Interviewer: The target is a bacterial DUF1272 domain-containing protein, with this sequence: MKVLLRSKITCSECGHQKEEEMPTNACQFFYYCESCGMLLRPKAGDCCVFCSYGSVPCPPVQQGSCAC

The starting minibinder is: SPPNEGLSLEEKVERFKAIMRENRPQLKEALGEEELSEEEIDEIIDEVIERGRKRAKKRNFEKFIDQLVEMAEESIPQALQAFKVIYEAVMKQ

The predicted pose of the binder on its target:
Amino acid sequence: MKVLLRSKITCSECGHQKEEEMPTNACQFFYYCESCGMLLRPKAGDCCVFCSYGSVPCPPVQQGSCAC
Amino acid sequence: SPPNEGLSLEEKVERFKAIMRENRPQLKEALGEEELSEEEIDEIIDEVIERGRKRAKKRNFEKFIDQLVEMAEESIPQALQAFKVIYEAVMKQ
């Protein structure tokens, strides 16, 4: 199974979308929206911002791990 | 009821900055800037907040500062991690 490394994150405050390259060996807990200046953190139950707001989950989750 | 509200926005900004200054060694380590003087790290704290102010709409800047203060009061390590993400977004791009 090929791990996807790019995800389109959607800001929950303003709807701005940006394609980001995800870290392969870490869960990212904060994301700063460059459009509206909001700091995003994962929704309850998610381990990273890509799982909450991205088009695909972060690489560790894709591979069956959630070490966040 | 939430404690609101004896603090103005600018008092909250200064509260967050004070917490970061009280934790300069840990902040320098988190940012990978361990060689900076105390003056230099204080300038970075100020500049990061000011760039955040310039990028955010007024209401979002208020929410942003509320988040940072709340985070810093609950968990210094978490506040440092959040600050690092903001620093990289506003200073290194």
């Amino acid at each position: 199974m090929k791990v996807l490394l790019r995800s389109k994150i959607t800001c929950s405050e303003c709807g701005h979308q940006k394609e980001e390259e995800m870290p392969t060996n870490a869960c990212q807990f904060f994301y700063y929206c460059e459009s509206c200046g909001m700091l995003l953190r994962p929704k309850a139950g998610d381990c990273c911002v890509f799982c909450s707001y991205g088009s695909v989950p972060c690489p560790p989750v894709q591979q069956g791990s959630c070490a966040c | 009821s939430p404690p609101n509200e004896g603090l103005s926005l600018e008092e909250k900004v200064e509260r967050f900055k004070a917490i970061m200054r009280e934790n300069r060694p840990q902040l320098k380590e988190a940012l990978g800037e361990e060689e900076l003087s105390e003056e230099e790290i204080d300038e970075i704290i100020d500049e990061v907040i000011e760039r955040g102010r310039k990028r955010a709409k007024k209401r979002n800047f208020e929410k942003f500062i509320d988040q940072l203060v709340e985070m810093a009061e609950e968990s210094i390590p978490q506040a440092l991690q959040a600050f690092k993400v903001i620093y990289e977004a506003v200073m290194k791009q």

How does it sit?

Designer: Its third and fourth helices cover the target's F30, Y32 and L39. Binder M71, Q78, Q81, A82 and V85 surround F30, while F64, I86, A89 and V90 meet Y32. Binder N60 and Q67 hydrogen-bond to the target backbone at C36 and L39, and binder K63 forms a salt bridge with target E13. All structures and outcomes here are predictions, with no measured affinity behind them.

Interviewer: What happens with K57Y and A82I?

Designer: The pair is predicted to be damaging. Originally, loop residue K57 grazes target C36 and A82 rests against target F30; the variant has no reliable pose. Isoleucine may crowd F30, though the tyrosine could also be responsible. The start remains the incumbent, the design to beat.

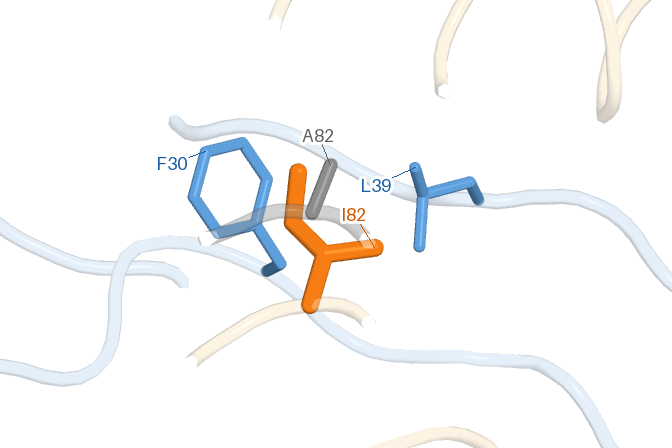
A82I beside target F30 and L39, with the old side chain gray, the new one orange and target residues blue. These views use one predicted model apiece and draw its polar contacts as dashes; some don't hold up in repeat predictions, and the text doesn't count them.

Interviewer: And G52S with V90L?

Designer: This variant is computed to be favorable and becomes the incumbent. Position 52, in helix 2, still only brushes target Y32, and leucine lies against that ring as valine did. Binder R55 gains a hydrogen bond to the backbone of target E34. Leucine's longer reach may help, but the edits' effects cannot be separated.

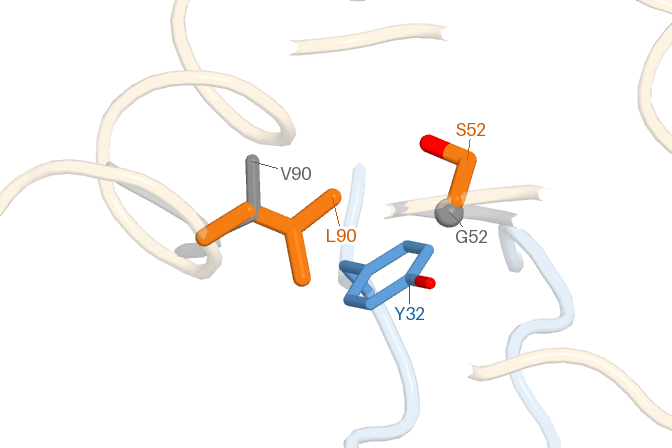
V90L and G52S around target Y32.

Interviewer: What about K57S, E70D, A82S and L90N?

Designer: Together they are predicted to be damaging, and are dropped. S57 loses the light touch on target C36, position 70 stays off the interface, and S82 still meets target F30. N90 largely lets go of target Y32. Polar groups probably suit these rings less well, even though binder M71 picks up target R41.

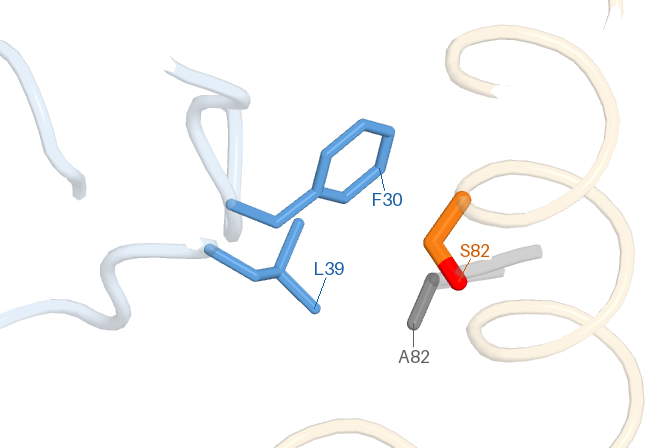
A82S near target F30 and L39.

Interviewer: How do Q67D, L68M, M71I and A82K fare?

Designer: They are computed to be strongly unfavorable, so the incumbent stays. In it, Q67 bonds to the backbone of target L39, L68 skims that residue, and M71 and A82 touch target F30. The variant cannot be placed with confidence. Aspartate lacks glutamine's hydrogen-bond donor, and lysine brings bulk and charge to a snug spot; either could matter.

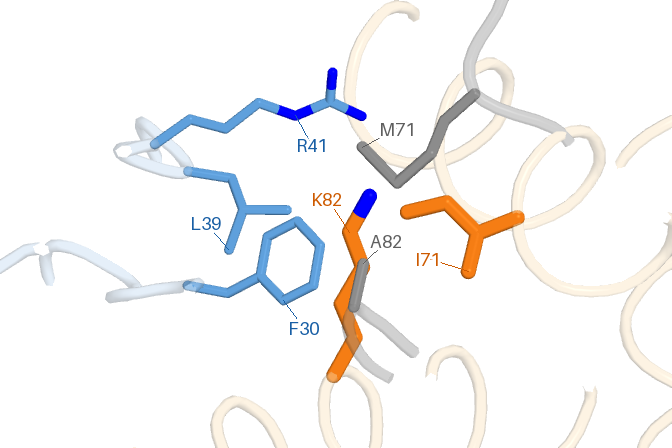
A82K and M71I with target F30, L39 and R41.

Interviewer: Suppose the edits are R55N, F64S, V85F and A89S.

Designer: That set is predicted to be severely damaging and is discarded. N55 hydrogen-bonds to target Y32 but gives up arginine's bond to E34. S64 scarcely reaches target G37 and L39, where phenylalanine covered Y32 and L39. F85 keeps target F30 and trades Y31 for Q28, while S89 stays on Y32. Lost nonpolar bulk at 64 is a plausible cause.

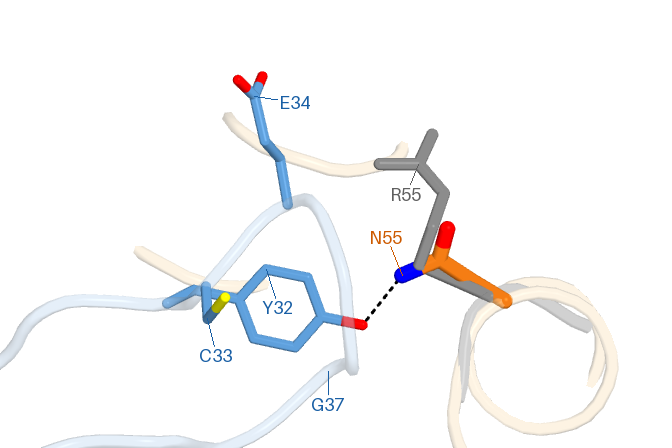
R55N near target Y32, E34 and G37.

Interviewer: What do K63R and A89V do?

Designer: They are predicted to be advantageous, and both carry forward. V89 keeps alanine's contact with target Y32 and adds E34, perhaps filling spare room. R63 loses lysine's salt bridge to target E13 in this pose and only grazes M38, so the contacts make a better case for valine, without isolating it.

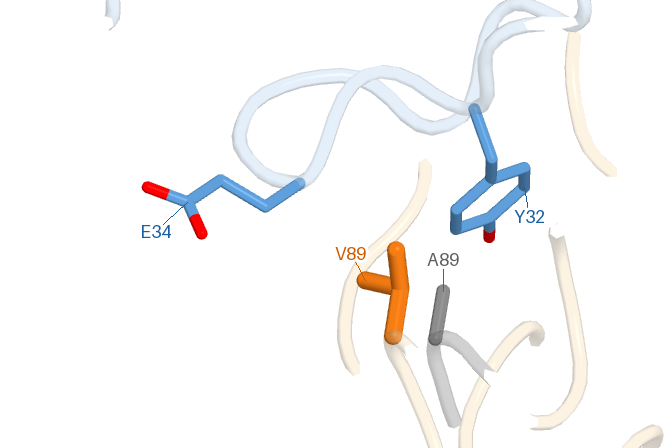
A89V against target Y32 and E34.

Interviewer: Then V89T with L90E?

Designer: The result is computed to be highly unfavorable, and neither edit is kept. Both incumbent residues offer hydrocarbon to target Y32, and no dependable pose emerges with their replacements. A hydroxyl and a carboxylate are costly to shield from water, and nearby target E34 might repel the added negative charge.

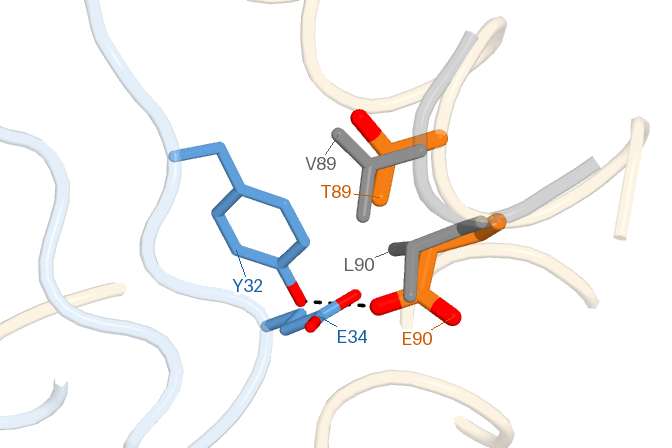
V89T and L90E beside target Y32 and E34.

Interviewer: And A56R with L90R?

Designer: These are predicted to be very damaging, leaving the incumbent in place. The small loop residue A56 sits lightly by target Y32, C36 and G37, and L90 lies on Y32. The variant's placement is uncertain, but arginine may be too large at 56 or too polar at 90.

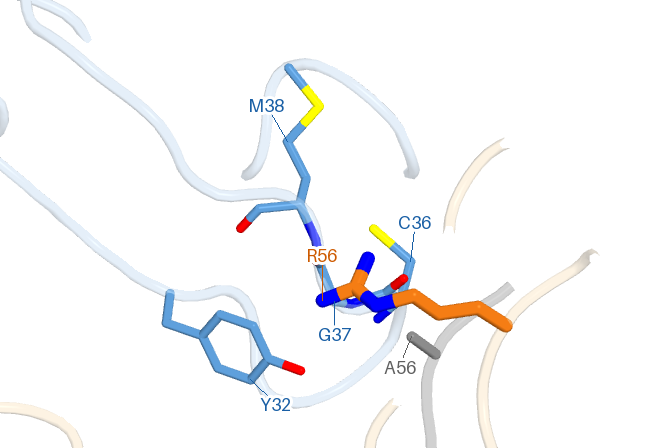
A56R near target Y32, C36, G37 and M38, with the variant laid onto the earlier design's pose.

Interviewer: What comes of E11Q and S52M?

Designer: The variant is computed to be markedly unfavorable and is set aside. Position 11 has no stable target contact either way. In the incumbent, S52 now hydrogen-bonds to target Y32, which methionine hardly touches. Binder F64 also slides from Y32 toward target G37 and M38, suggesting that the larger residue disturbs the fit.

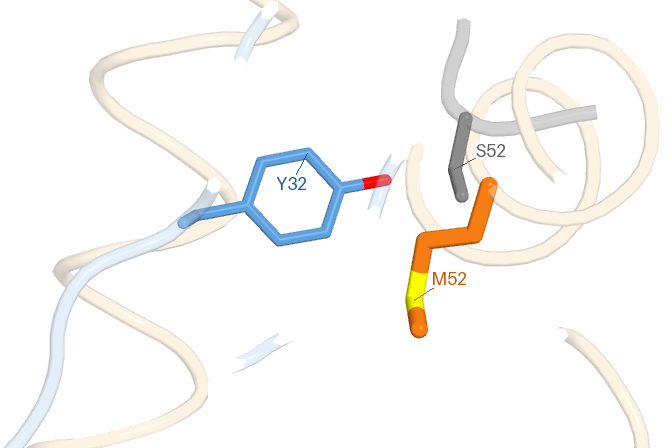
S52M next to target Y32.

Interviewer: How about S52F, N60R, Q81D and V85Y?

Designer: They are predicted to be heavily damaging, and none survives. F52 replaces the hydrogen bond to target Y32 with packing. R60 bonds to the target backbone at E34 and S35 instead of C36. D81 stays on target F30, and Y85 reaches L39 and the Y32 backbone. Meanwhile binder I86 and V89 both leave Y32, so the new bonds seem to cost established nonpolar contacts.

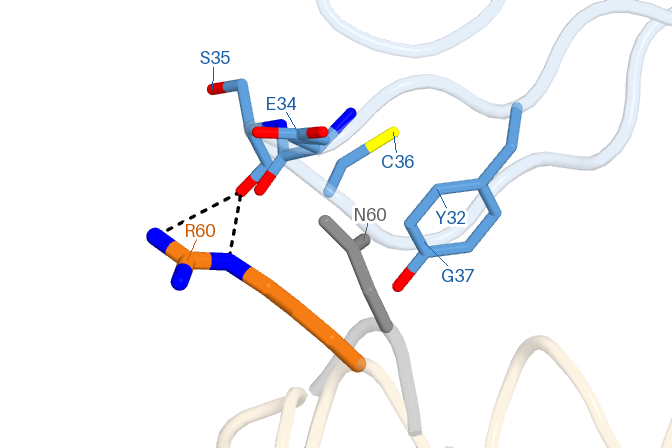
N60R near target E34, S35 and C36, with the old binder laid onto the new pose.

Interviewer: What of P3K, Q67M, M71L and Q78M?

Designer: This combination is computed to be favorable, giving a new incumbent. M67 retains target L39 and adds R41, L71 keeps target F30, and M78 extends from F30 to F29. Position 3 stays away from the target. Flexible, nonpolar methionines plausibly cover this hydrophobic patch better than glutamines.

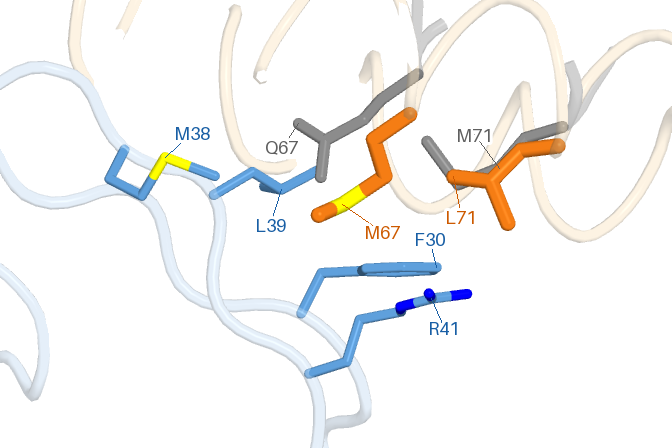
Q67M and M71L with target F30, L39 and R41.

Interviewer: And N60M with L90Y?

Designer: They are predicted to be damaging and are rejected. M60 touches target E13, C36 and M38 but loses asparagine's backbone bond to C36. Y90 keeps packing against target Y32 and adds a hydrogen bond. Binder R63, which in this incumbent pairs with target E13, cedes it to binder R59, and F64 loses target L39. Those losses apparently outweigh the gains.

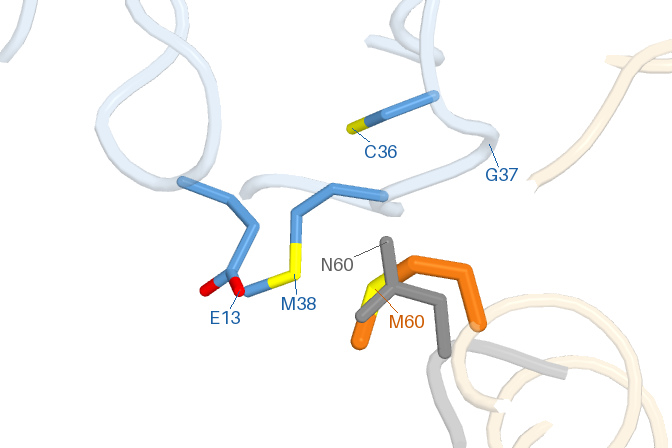
N60M among target E13, C36, G37 and M38.

Interviewer: What happens with L68F and L90F?

Designer: The pair is computed to be sharply unfavorable, so the incumbent holds. F68 loses leucine's faint contact with target L39. F90 still meets target Y32, but binder F64 comes off that ring and binder R55 loses its bond to target E34. The added bulk may push neighbors out of place.

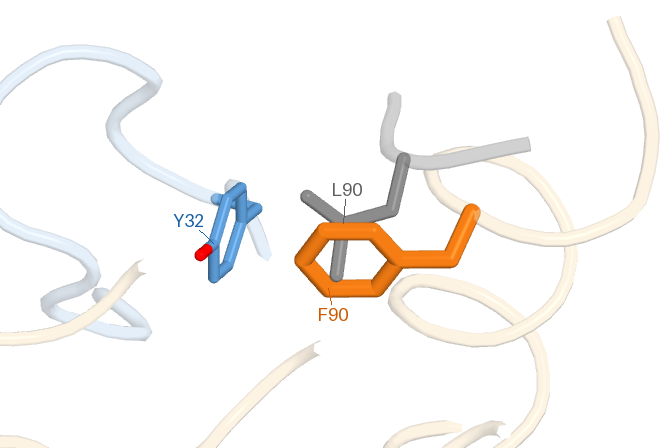
L90F beside target Y32.

Interviewer: And K3A with E29A?

Designer: These edits are predicted to be advantageous and join the incumbent. Neither binder position holds on to the target, before or after. Binder K57 gains packing and a backbone-to-backbone hydrogen bond with target C36, but the contacts don't explain how these edits produce that.

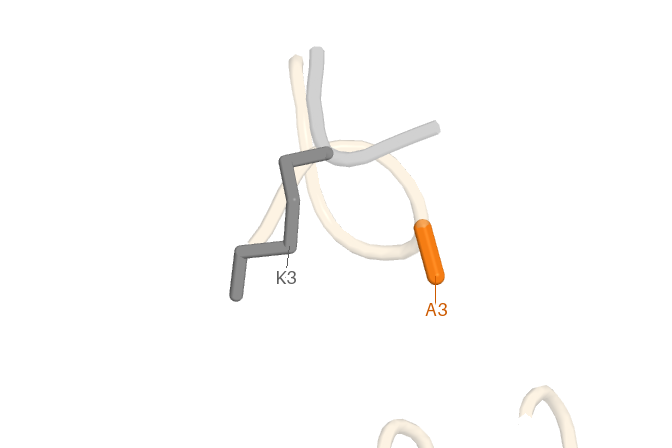
K3A, with the old binder laid onto the new pose and no target residue close enough to draw.

Interviewer: How do K57I and R63H compare?

Designer: They are computed to be unfavorable and go no further. I57 loses the backbone bond to target C36, retaining only a glancing touch. H63 keeps target M38 but loses the salt bridge to E13, as might be expected of a shorter, mostly neutral side chain. Binder N60 also slips off M38.

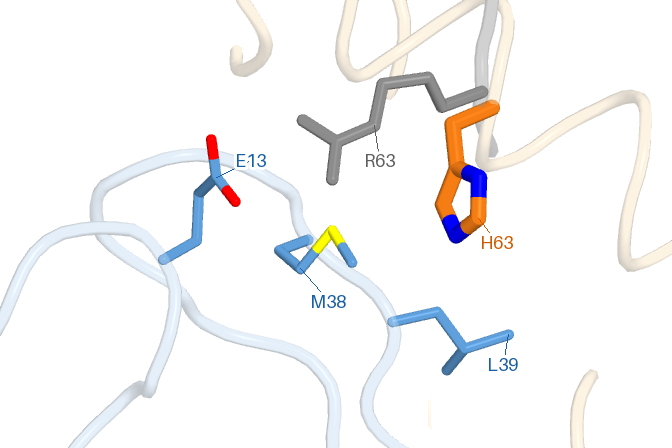
R63H near target E13, M38 and L39.

Interviewer: What about S75N and M78Q?

Designer: They are predicted to be tolerated, with essentially no change, and the incumbent is retained. Loop position 75 remains off the target. Q78 keeps target F30 and gives up F29, which suggests that methionine's extra contact here contributes little.

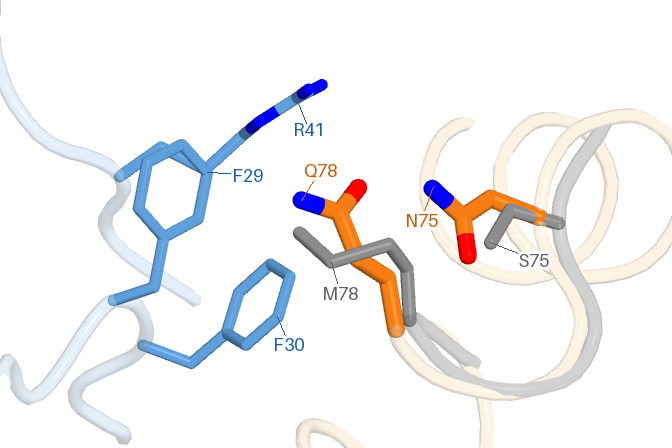
M78Q and S75N with target F29, F30 and R41.

Interviewer: And K57S, F64M, V85A and Q93R?

Designer: This variant is computed to be favorable and takes over as the incumbent. R93 exchanges glutamine's hydrogen bond to target K18 for salt bridges with E20 and E34, which may outweigh sitting near K18's like charge. M64 preserves contact with target Y32 and L39. A85 keeps target F30 but releases Y31, and S57 loses the bond to target C36. Elsewhere, binder S52 bonds to Y32, A56 meets target G37, and M67 reaches F30. K57S also appeared in a losing variant, a reminder that the credit belongs to the set.

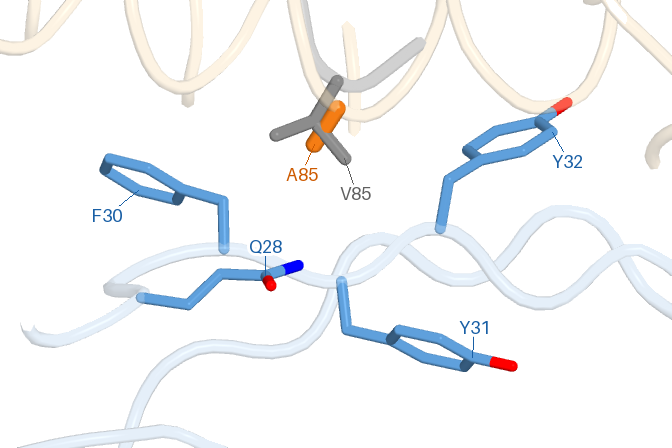
V85A near target F30, Y31 and Y32.

Interviewer: Which design is best overall?

Designer: That one, which is predicted to be far better than the start and has a confidently modelled interface. Its sequence is: SPANEGLSLEEKVERFKAIMRENRPQLKAALGEEELSEEEIDEIIDEVIERSRKRASKRNFERMIDMLVELAEESIPMALQAFKAIYEVLMKR

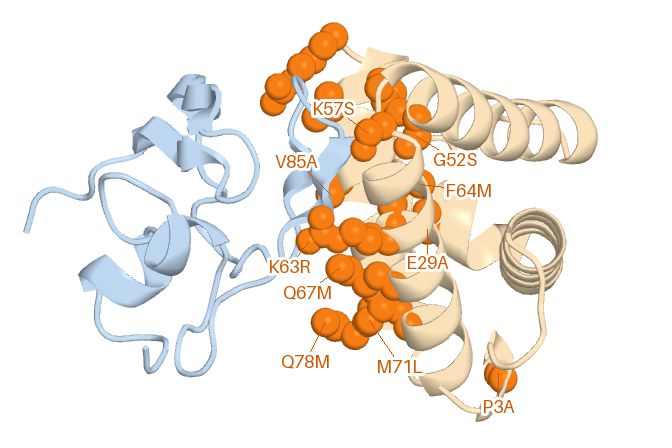
The whole final complex, with the target pale blue, the binder pale orange and side chains that differ from the start as orange spheres.

Interviewer: So what does this target want from a binder?

Designer: The predictions favor mostly nonpolar cover for target F30, Y32 and L39. Around F30, that means binder M67 and L71, small alanines at 82 and 85, Q81, and methionine or glutamine at 78. Around Y32, it means methionine or phenylalanine at 64, with I86, V89 and L90.

At the rim they favor well-placed polar groups: binder S52 for target Y32, R55 and N60 for the backbone at E34 and C36, R63 for E13, and R93 for E20 and E34.

They disfavor variants with bulky residues at binder 52, 56, 82 or 85, polar residues at 64 or 89, and polar or aromatic replacements for L90. Since the edits come in groups, these are patterns rather than proven individual effects.